# A nanobody against a transcriptional regulator

Picture a phenylalanine, with a glycine beside it, in a short loop between two helices. It sat at the centre of our site on the target, an anaerobic benzoate catabolism transcriptional regulator from Oscillospiraceae. Every verdict on binding here, like every structure, came from computation rather than measurement.

The target sequence was: MLNLKEIGNRIKKYRKQKGFTQAQLAEIIDISTIHMSHLETGSVAMSLECMIKICSTLEISPDDLLIGEFELNNNATIKQLAEITKNLSSDENKLLIDFALLLEKNKPNRN

The starting binder, a nanobody, was: QGQLVESGGGLVQPGGSLRLSCADAGSTFSKSSLGWYRQAPGKERELVARIYSVGITRYADFVKGRFTISRDNAKSTLYLQMNSLKPEDTAMYYCAKQEIDDSDGATDYWGQGTRVTVSA

Here is the predicted structure of the unmutated complex.
């Protein structure tokens, strides 16, 4: 179910983005540098506590690490819409929803 | 890239205070981890304080609450407030900006330093 290698790659991406070495991040979240390396390569799974510490320290959400890991998000159109809406303002998202509702109104009942 | 320029050093009596500044002309300041290092004559350069892009700080054990590192991203300036100065704090003080390379190593880029002298 979980793609530990992809999750680890996302940890590495955000860590570098925020200017931490593995040793620096490991020290802050109180794990060994070797353990940090294993999390980033996907060699071990992280505990929930460890994930919270990483996300807190890097100022990201657990969703940033876990995106694409649930079957509920496998629809390609839904994934594309999710990416687009991240870049839109609240008003733009409301307009997008209104357009989607208009399309829904114009289709026959049940397909 | 940018050039780091330290200022604020000088001569001060024991127990006195100084505020060091480090200006960065480069474009990566807000995303960089930054630090102050010092080097006394005949000694190796040592970390004094570090501040990460997310605002987390770390201090060397010898600081013991006497110094405060801070950053102003709008002015691209790093500060070190030094209080309760001791003769042992006499050194050249350097500002450093950390860059993470593709091999996950850290490279520090240094300023020219500012001298701090603490004597009676």
């Amino acid at each position: 179910m979980l793609n530990l290698k992809e999750i680890g790659n996302r940890i590495k991406k955000y860590r570098k983005q925020k200017g931490f070495t593995q040793a620096q991040l490991a020290e802050i979240i109180d794990i060994s540098t070797i353990h940090m390396s294993h999390l980033e390569t996907g060699s071990v799974a992280m505990s929930l506590e460890c994930m919270i510490k990483i996300c807190s320290t890097l100022e990201i959400s657990p969703d940033d690490l876990l995106i694409g890991e649930f079957e509920l998000n496998n629809n390609a159109t839904i994934k594309q819409l999710a990416e687009i809406t991240k870049n839109l303002s609240s008003d733009e998202n409301k307009l997008l929803i209104d357009f989607a509702l208009l399309l829904e109104k114009n289709k026959p009942n049940r397909n | 890239q940018g050039q780091l320029v330290e200022s604020g050093g000088g001569l001060v009596q024991p127990g006195g205070s100084l505020r060091l500044s480090c200006a960065d002309a480069g474009s990566t300041f807000s995303k960089s981890s930054l630090g102050w290092y010092r080097q006394a004559p005949g000694k190796e350069r040592e970390l004094v304080a570090r501040i990460y892009s997310v605002g987390i700080t770390r201090y060397a054990d010898f600081v013991k609450g006497r110094f405060t590192i801070s950053r102003d991203n709008a002015k691209s300036t790093l500060y070190l407030q030094m209080n309760s100065l001791k003769p042992e704090d006499t050194a050249m003080y350097y500002c450093a900006k950390q860059e993470i390379d593709d091999s996950d190593g850290a490279t520090d880029y240094w300023g020219q330093g500012t001298r701090v002298t603490v004597s009676a």

Numbering ran sequentially along each chain, without an antibody scheme, which made that phenylalanine the target's Phe20. The binder approached it mainly with two loops, CDR2 and CDR3. A script chose the mutations, and each variant was built on the current lead and compared with it.

## Around the target's loop

With V54H, the binder was predicted to bind far less strongly than the starting design. Val54, in CDR2, had rested against the target's Lys18, Phe20 and Glu59, and with histidine no reliable complex emerged. The larger, more polar ring probably fitted that surface poorly.

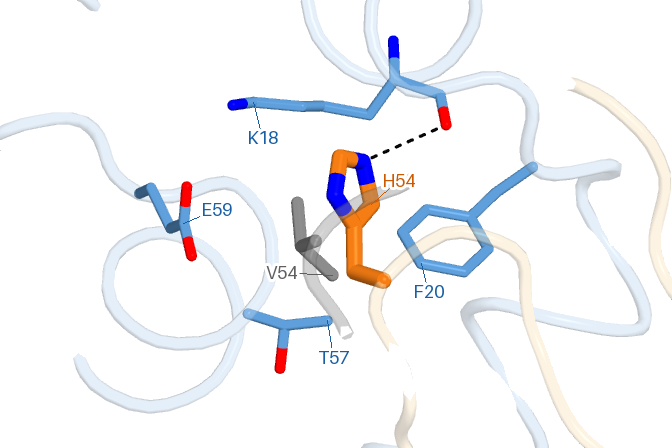
V54H beside target Lys18, Phe20, Thr57 and Glu59, with the old side chain gray, the new one orange and target residues blue. Throughout, dashed lines are the polar contacts of just the one model drawn; only those that persist from model to model count as bonds in the text.

With S33Q, binding was expected to stay about level. In CDR1, Ser33 had hydrogen-bonded to the backbone of target Gly19. Glutamine kept that bond, reached the Lys18 backbone and lay against Gly19 and Phe20, but the binder's Gln98 lost its own bond to Gly19. Gains and losses may have cancelled, and serine stayed.

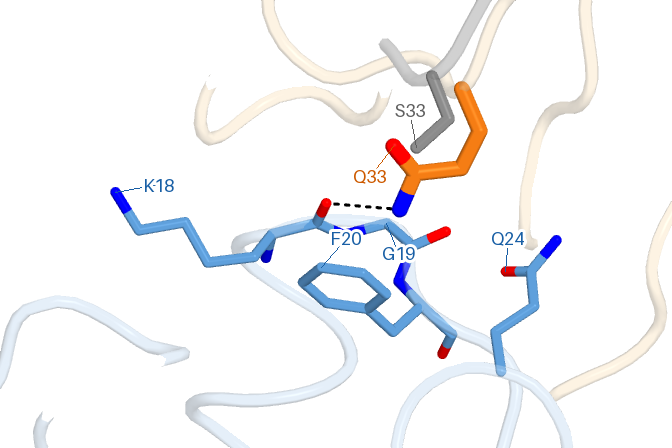
S33Q with target Lys18, Gly19, Phe20 and Gln24.

S53K together with Q98F was predicted to weaken binding greatly. Ser53, in CDR2, had hydrogen-bonded to the backbone of target Lys18, and Gln98, in CDR3, to target Gln24 and the Gly19 backbone. The variant could not be placed with confidence. Lysine is much longer than serine, and a phenyl ring cannot replace an amide's hydrogen bonds, so either mutation could have been responsible.

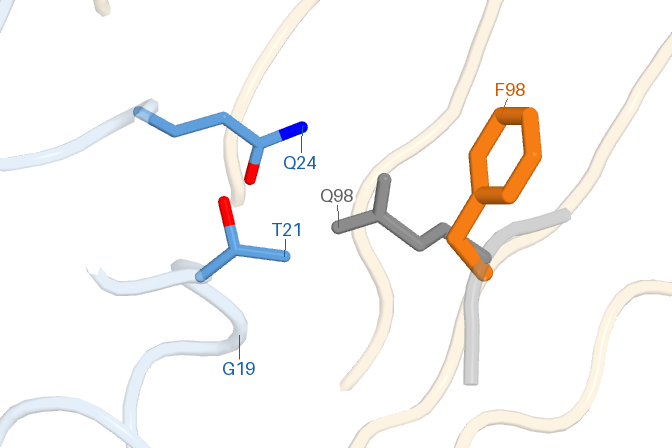
Q98F laid onto the earlier design's pose, near target Gly19, Thr21 and Gln24.

For K31N, the predicted outcome was a gain of affinity, and this variant became the current lead. Both lysine and asparagine at this CDR1 position only grazed the target's Gln17, Lys18 and Gly19. Elsewhere, binder Asp104 gained a salt bridge to target Lys12, while binder Ser33 lost its bond to Gly19. Removing a positive charge near a lysine-rich surface may have helped, although the local contacts did not show why.

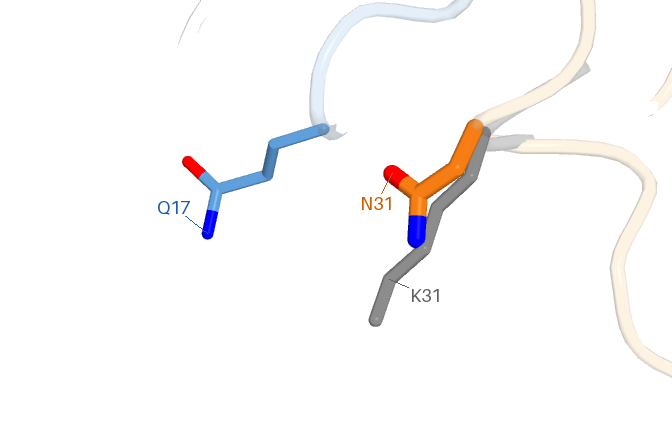
K31N next to target Gln17.

Under S33A, modelled binding improved, and alanine joined Asn31 in the current lead. By now the binder's Ser33 merely brushed target Gly19, and alanine did the same. Perhaps a hydroxyl with no partner on the target was better removed, but the contacts left the gain unexplained.

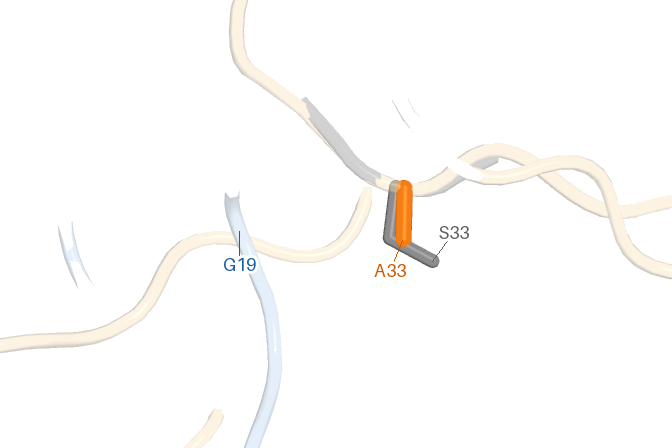
S33A next to target Gly19.

## The CDR2 face

V54A was likely a major setback. The binder's valine had nestled against target Lys18, Phe20 and Glu59, whereas the alanine variant found no convincing position. Alanine is nonpolar too, so I would infer that its lone methyl group filled too little of the space.

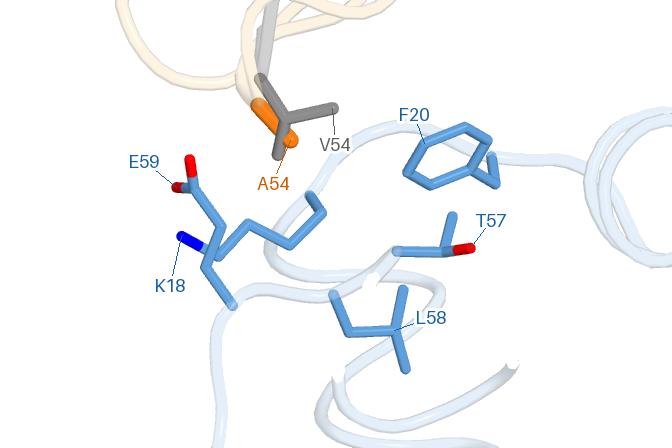
V54A among target Lys18, Phe20, Thr57, Leu58 and Glu59.

The variant carrying Y52I and Q98T was computed to bind much less strongly than the current lead. Binder Tyr52 had lain against the target's Phe20, Gln24 and Ile28, while binder Gln98 bonded to Gly19 and Gln24. No dependable arrangement remained. Isoleucine lacks the broad aromatic face, and threonine lacks glutamine's reach, but their effects could not be separated.

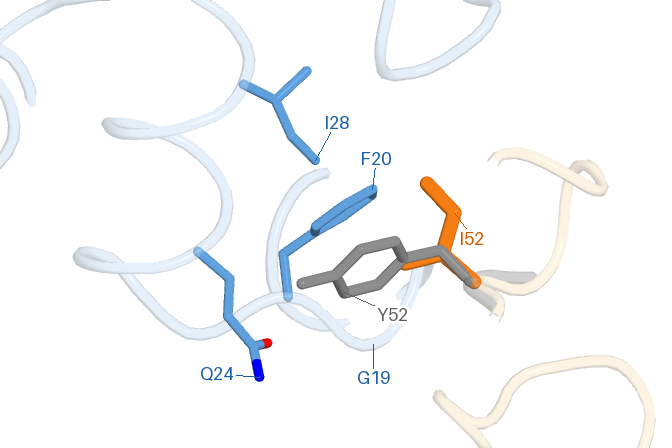
Y52I overlaid on the earlier design's pose, with target Gly19, Phe20, Gln24 and Ile28.

Once R50T and S53W were introduced, binding was expected to fall sharply. In CDR2, Arg50 had only skimmed target Gln24, while Ser53 had bonded to the target's Lys18 backbone. The new complex was too uncertain to read. Tryptophan might have crowded a spot where serine sat close to the main chain, though losing the arginine could also have mattered.

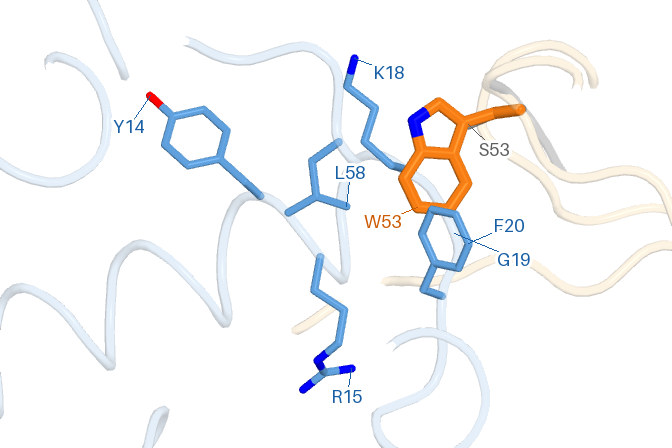
S53W placed on the earlier design's pose, with target residues including Tyr14, Lys18, Gly19 and Phe20.

V54N was predicted to weaken binding severely. The binder's packing against target Lys18, Phe20 and Glu59 gave way to no trustworthy pose. Asparagine is close to valine in size, but polar. Taken with histidine and alanine, this suggested that the position needed both suitable bulk and a hydrocarbon surface, and Val54 stayed.

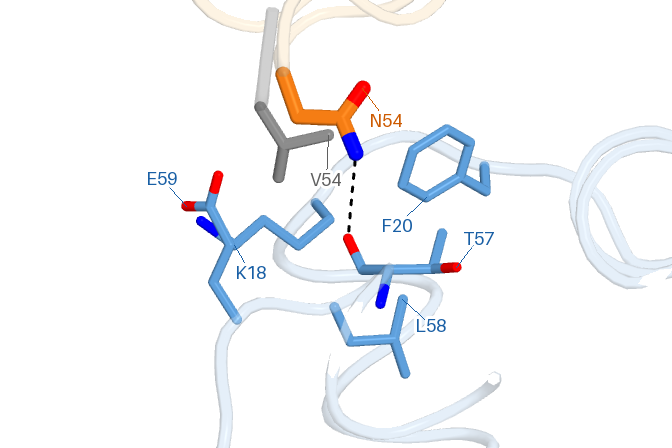
V54N with target Lys18, Phe20, Thr57, Leu58 and Glu59.

## CDR3 and the basic helix

For Q98N with D104W, the prediction was a large loss of affinity. In the current lead, Asp104 of CDR3 formed salt bridges with the target's Lys12, Arg15 and Lys16, and binder Gln98 bonded to Gly19 and Gln24. The variant had no well-defined placement. Tryptophan removed the negative charge and asparagine shortened the amide's reach by a carbon, and either might have been costly.

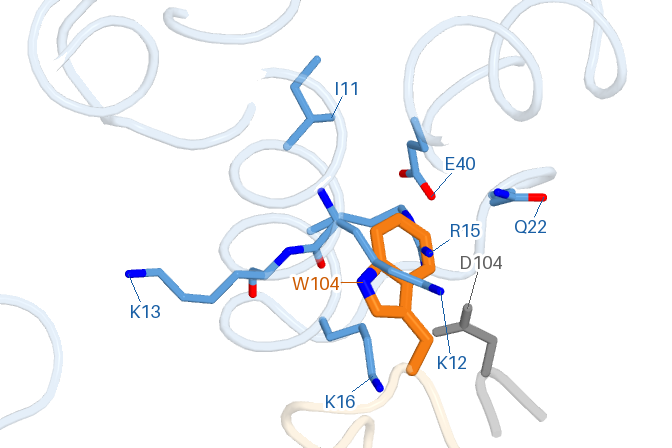
D104W laid onto the earlier design's pose, with target residues including Lys12, Arg15, Lys16 and Glu40.

Under D104R alone, predicted binding was badly impaired. The binder's aspartate had sat near a like charge, target Glu40, so you might have thought a reversal attractive. But it had also paired with Lys12, Arg15 and Lys16, and arginine yielded no credible complex. That positive cluster apparently counted for more than the neighbouring glutamate.

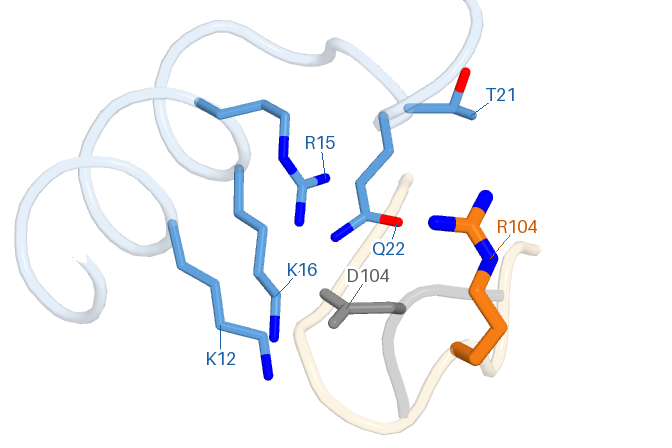
D104R overlaid on the earlier design's pose, near target Lys12, Arg15, Lys16, Thr21 and Gln22.

Q98S with D102R was likely a large step backward. Binder Gln98 had bonded to target Gly19 and Gln24, and binder Asp102 had used its backbone to bond to target Lys16. The variant could not be positioned reliably. A backbone bond can survive a new side chain, but arginine brought positive charge toward a basic helix, and serine may have been too short. Neither was tested alone, and the current lead stood.

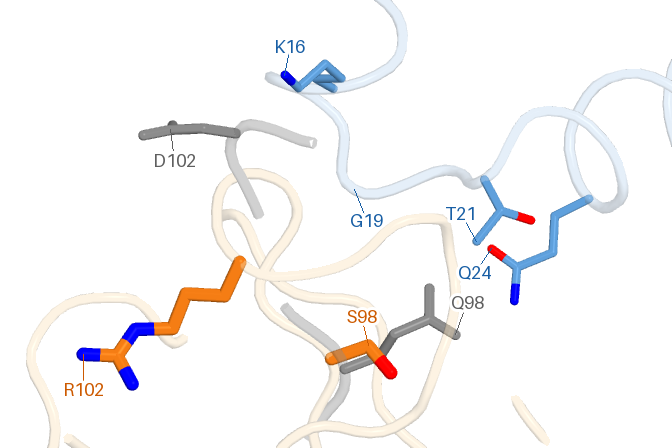
Q98S and D102R placed on the earlier design's pose, with target Lys16, Gly19, Thr21 and Gln24.

## The Gln24 helix and the body of CDR3

With R50Q and R58M, the binder was modelled as binding far less strongly than the current lead. At CDR2 position 50, glutamine touched target Gln24 as lightly as arginine had. Binder Arg58, however, had formed a salt bridge with target Glu27, which the uncharged methionine hardly contacted. That lost pairing was a plausible cause, although this variant could not apportion the effect.

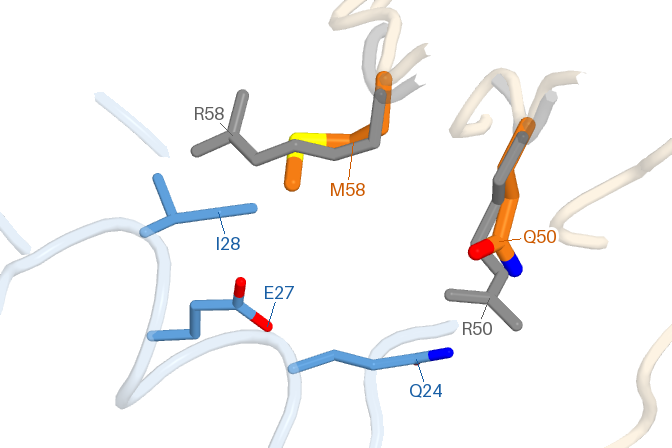
R58M and R50Q beside target Gln24, Glu27 and Ile28.

With Q98R, binding was expected to drop steeply. The binder's glutamine had hydrogen-bonded to target Gly19 and Gln24, whereas arginine formed a salt bridge with target Asp30 in a different pose. The longer, charged side chain presumably did not suit the original arrangement. Notice that a new salt bridge was no guarantee of a better interface.

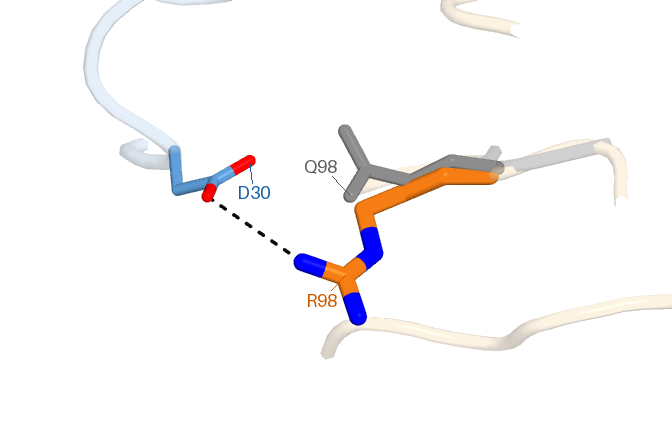
Q98R and target Asp30, with the old binder laid onto the new pose.

E99V together with G105T was predicted to strengthen binding, and both entered the current lead. Neither CDR3 position made a lasting contact with the target, before or after, and a backbone hydrogen bond from binder Asp101 to target Lys16 disappeared. The contacts therefore did not explain the gain. Beta-branched residues may have steadied the loop, but neither mutation could be credited individually.

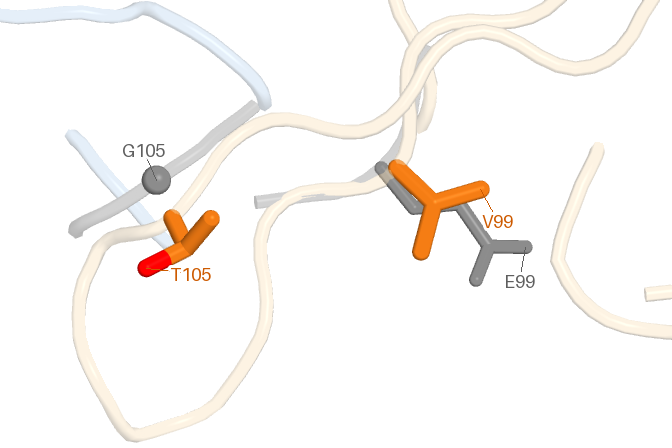
E99V and G105T, with no target residue near enough to be drawn.

For R50Q by itself, the predicted outcome was a loss of affinity, so the binder kept Arg50. Both side chains made only glancing contact with target Gln24, which offered no explanation. This loss was smaller than when R58M came along too, hinting that Arg58 also contributed, although the current lead had changed in between.

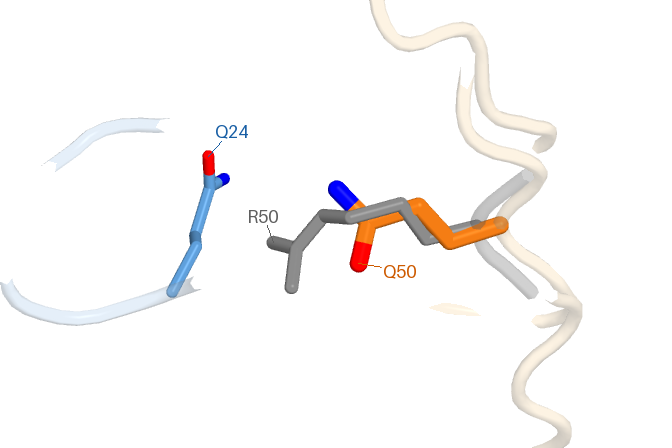
R50Q next to target Gln24.

Under I100Q, computed binding was greatly impaired. Ile100, in CDR3, had pressed against the target's Lys16, Gly19, Phe20 and Thr21, and glutamine left the binder without a clear position. A flexible, polar side chain was probably a poor substitute for a branched hydrocarbon covering that loop.

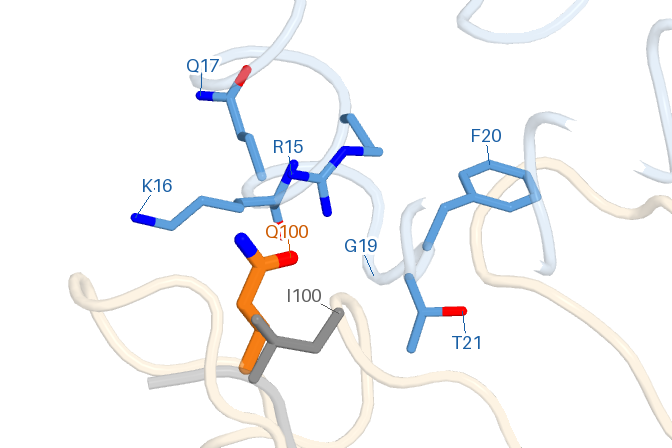
I100Q laid onto the earlier design's pose, with target residues including Lys16, Gly19, Phe20 and Thr21.

## The whole interface

The best design carried K31N, S33A, E99V and G105T. It was predicted to bind far better than the start, with a confidently modelled interface.

Its sequence was: QGQLVESGGGLVQPGGSLRLSCADAGSTFSNSALGWYRQAPGKERELVARIYSVGITRYADFVKGRFTISRDNAKSTLYLQMNSLKPEDTAMYYCAKQVIDDSDTATDYWGQGTRVTVSA

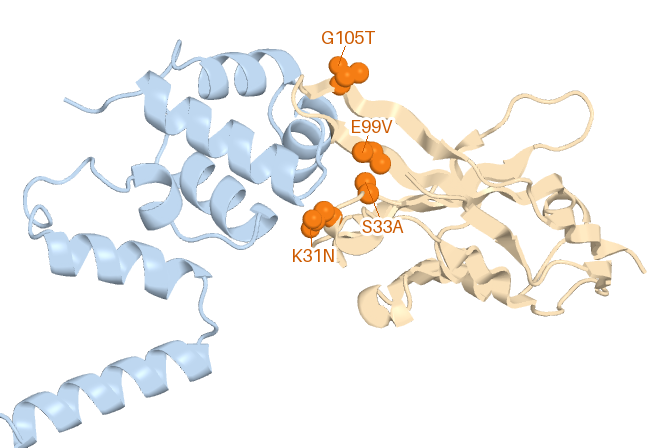
The final complex, with the target pale blue, the binder pale orange and side chains that differ from the start as orange spheres.

So what did this target want from a binder? The predictions favored nonpolar cover around the target's Phe20 and Ile28, supplied by binder Tyr52, Val54, Ile56 and Ile100. The evidence was clearest for branched hydrocarbons at 54 and 100, since Tyr52 changed only in a pair and Ile56 was never varied.

They also favored hydrogen bonds from a small Ser53 to the target's Lys18 backbone, and from the Gln98 amide to target Gly19 and Gln24, while the binder's Asp102 backbone met Lys16. Complementary charges flanked these, with binder Asp104 facing target Arg15 and binder Arg58 facing target Glu27. Arg50 was preferred to glutamine despite its faint contact.

The predicted gains came from the margins, with a neutral Asn31, a small Ala33, and Val99 paired with Thr105. What the predictions argued against was disturbing the binder's central contacts: shrinking position 54, making 54 or 100 polar, replacing Gln98, or turning a positive charge toward the target's basic helix.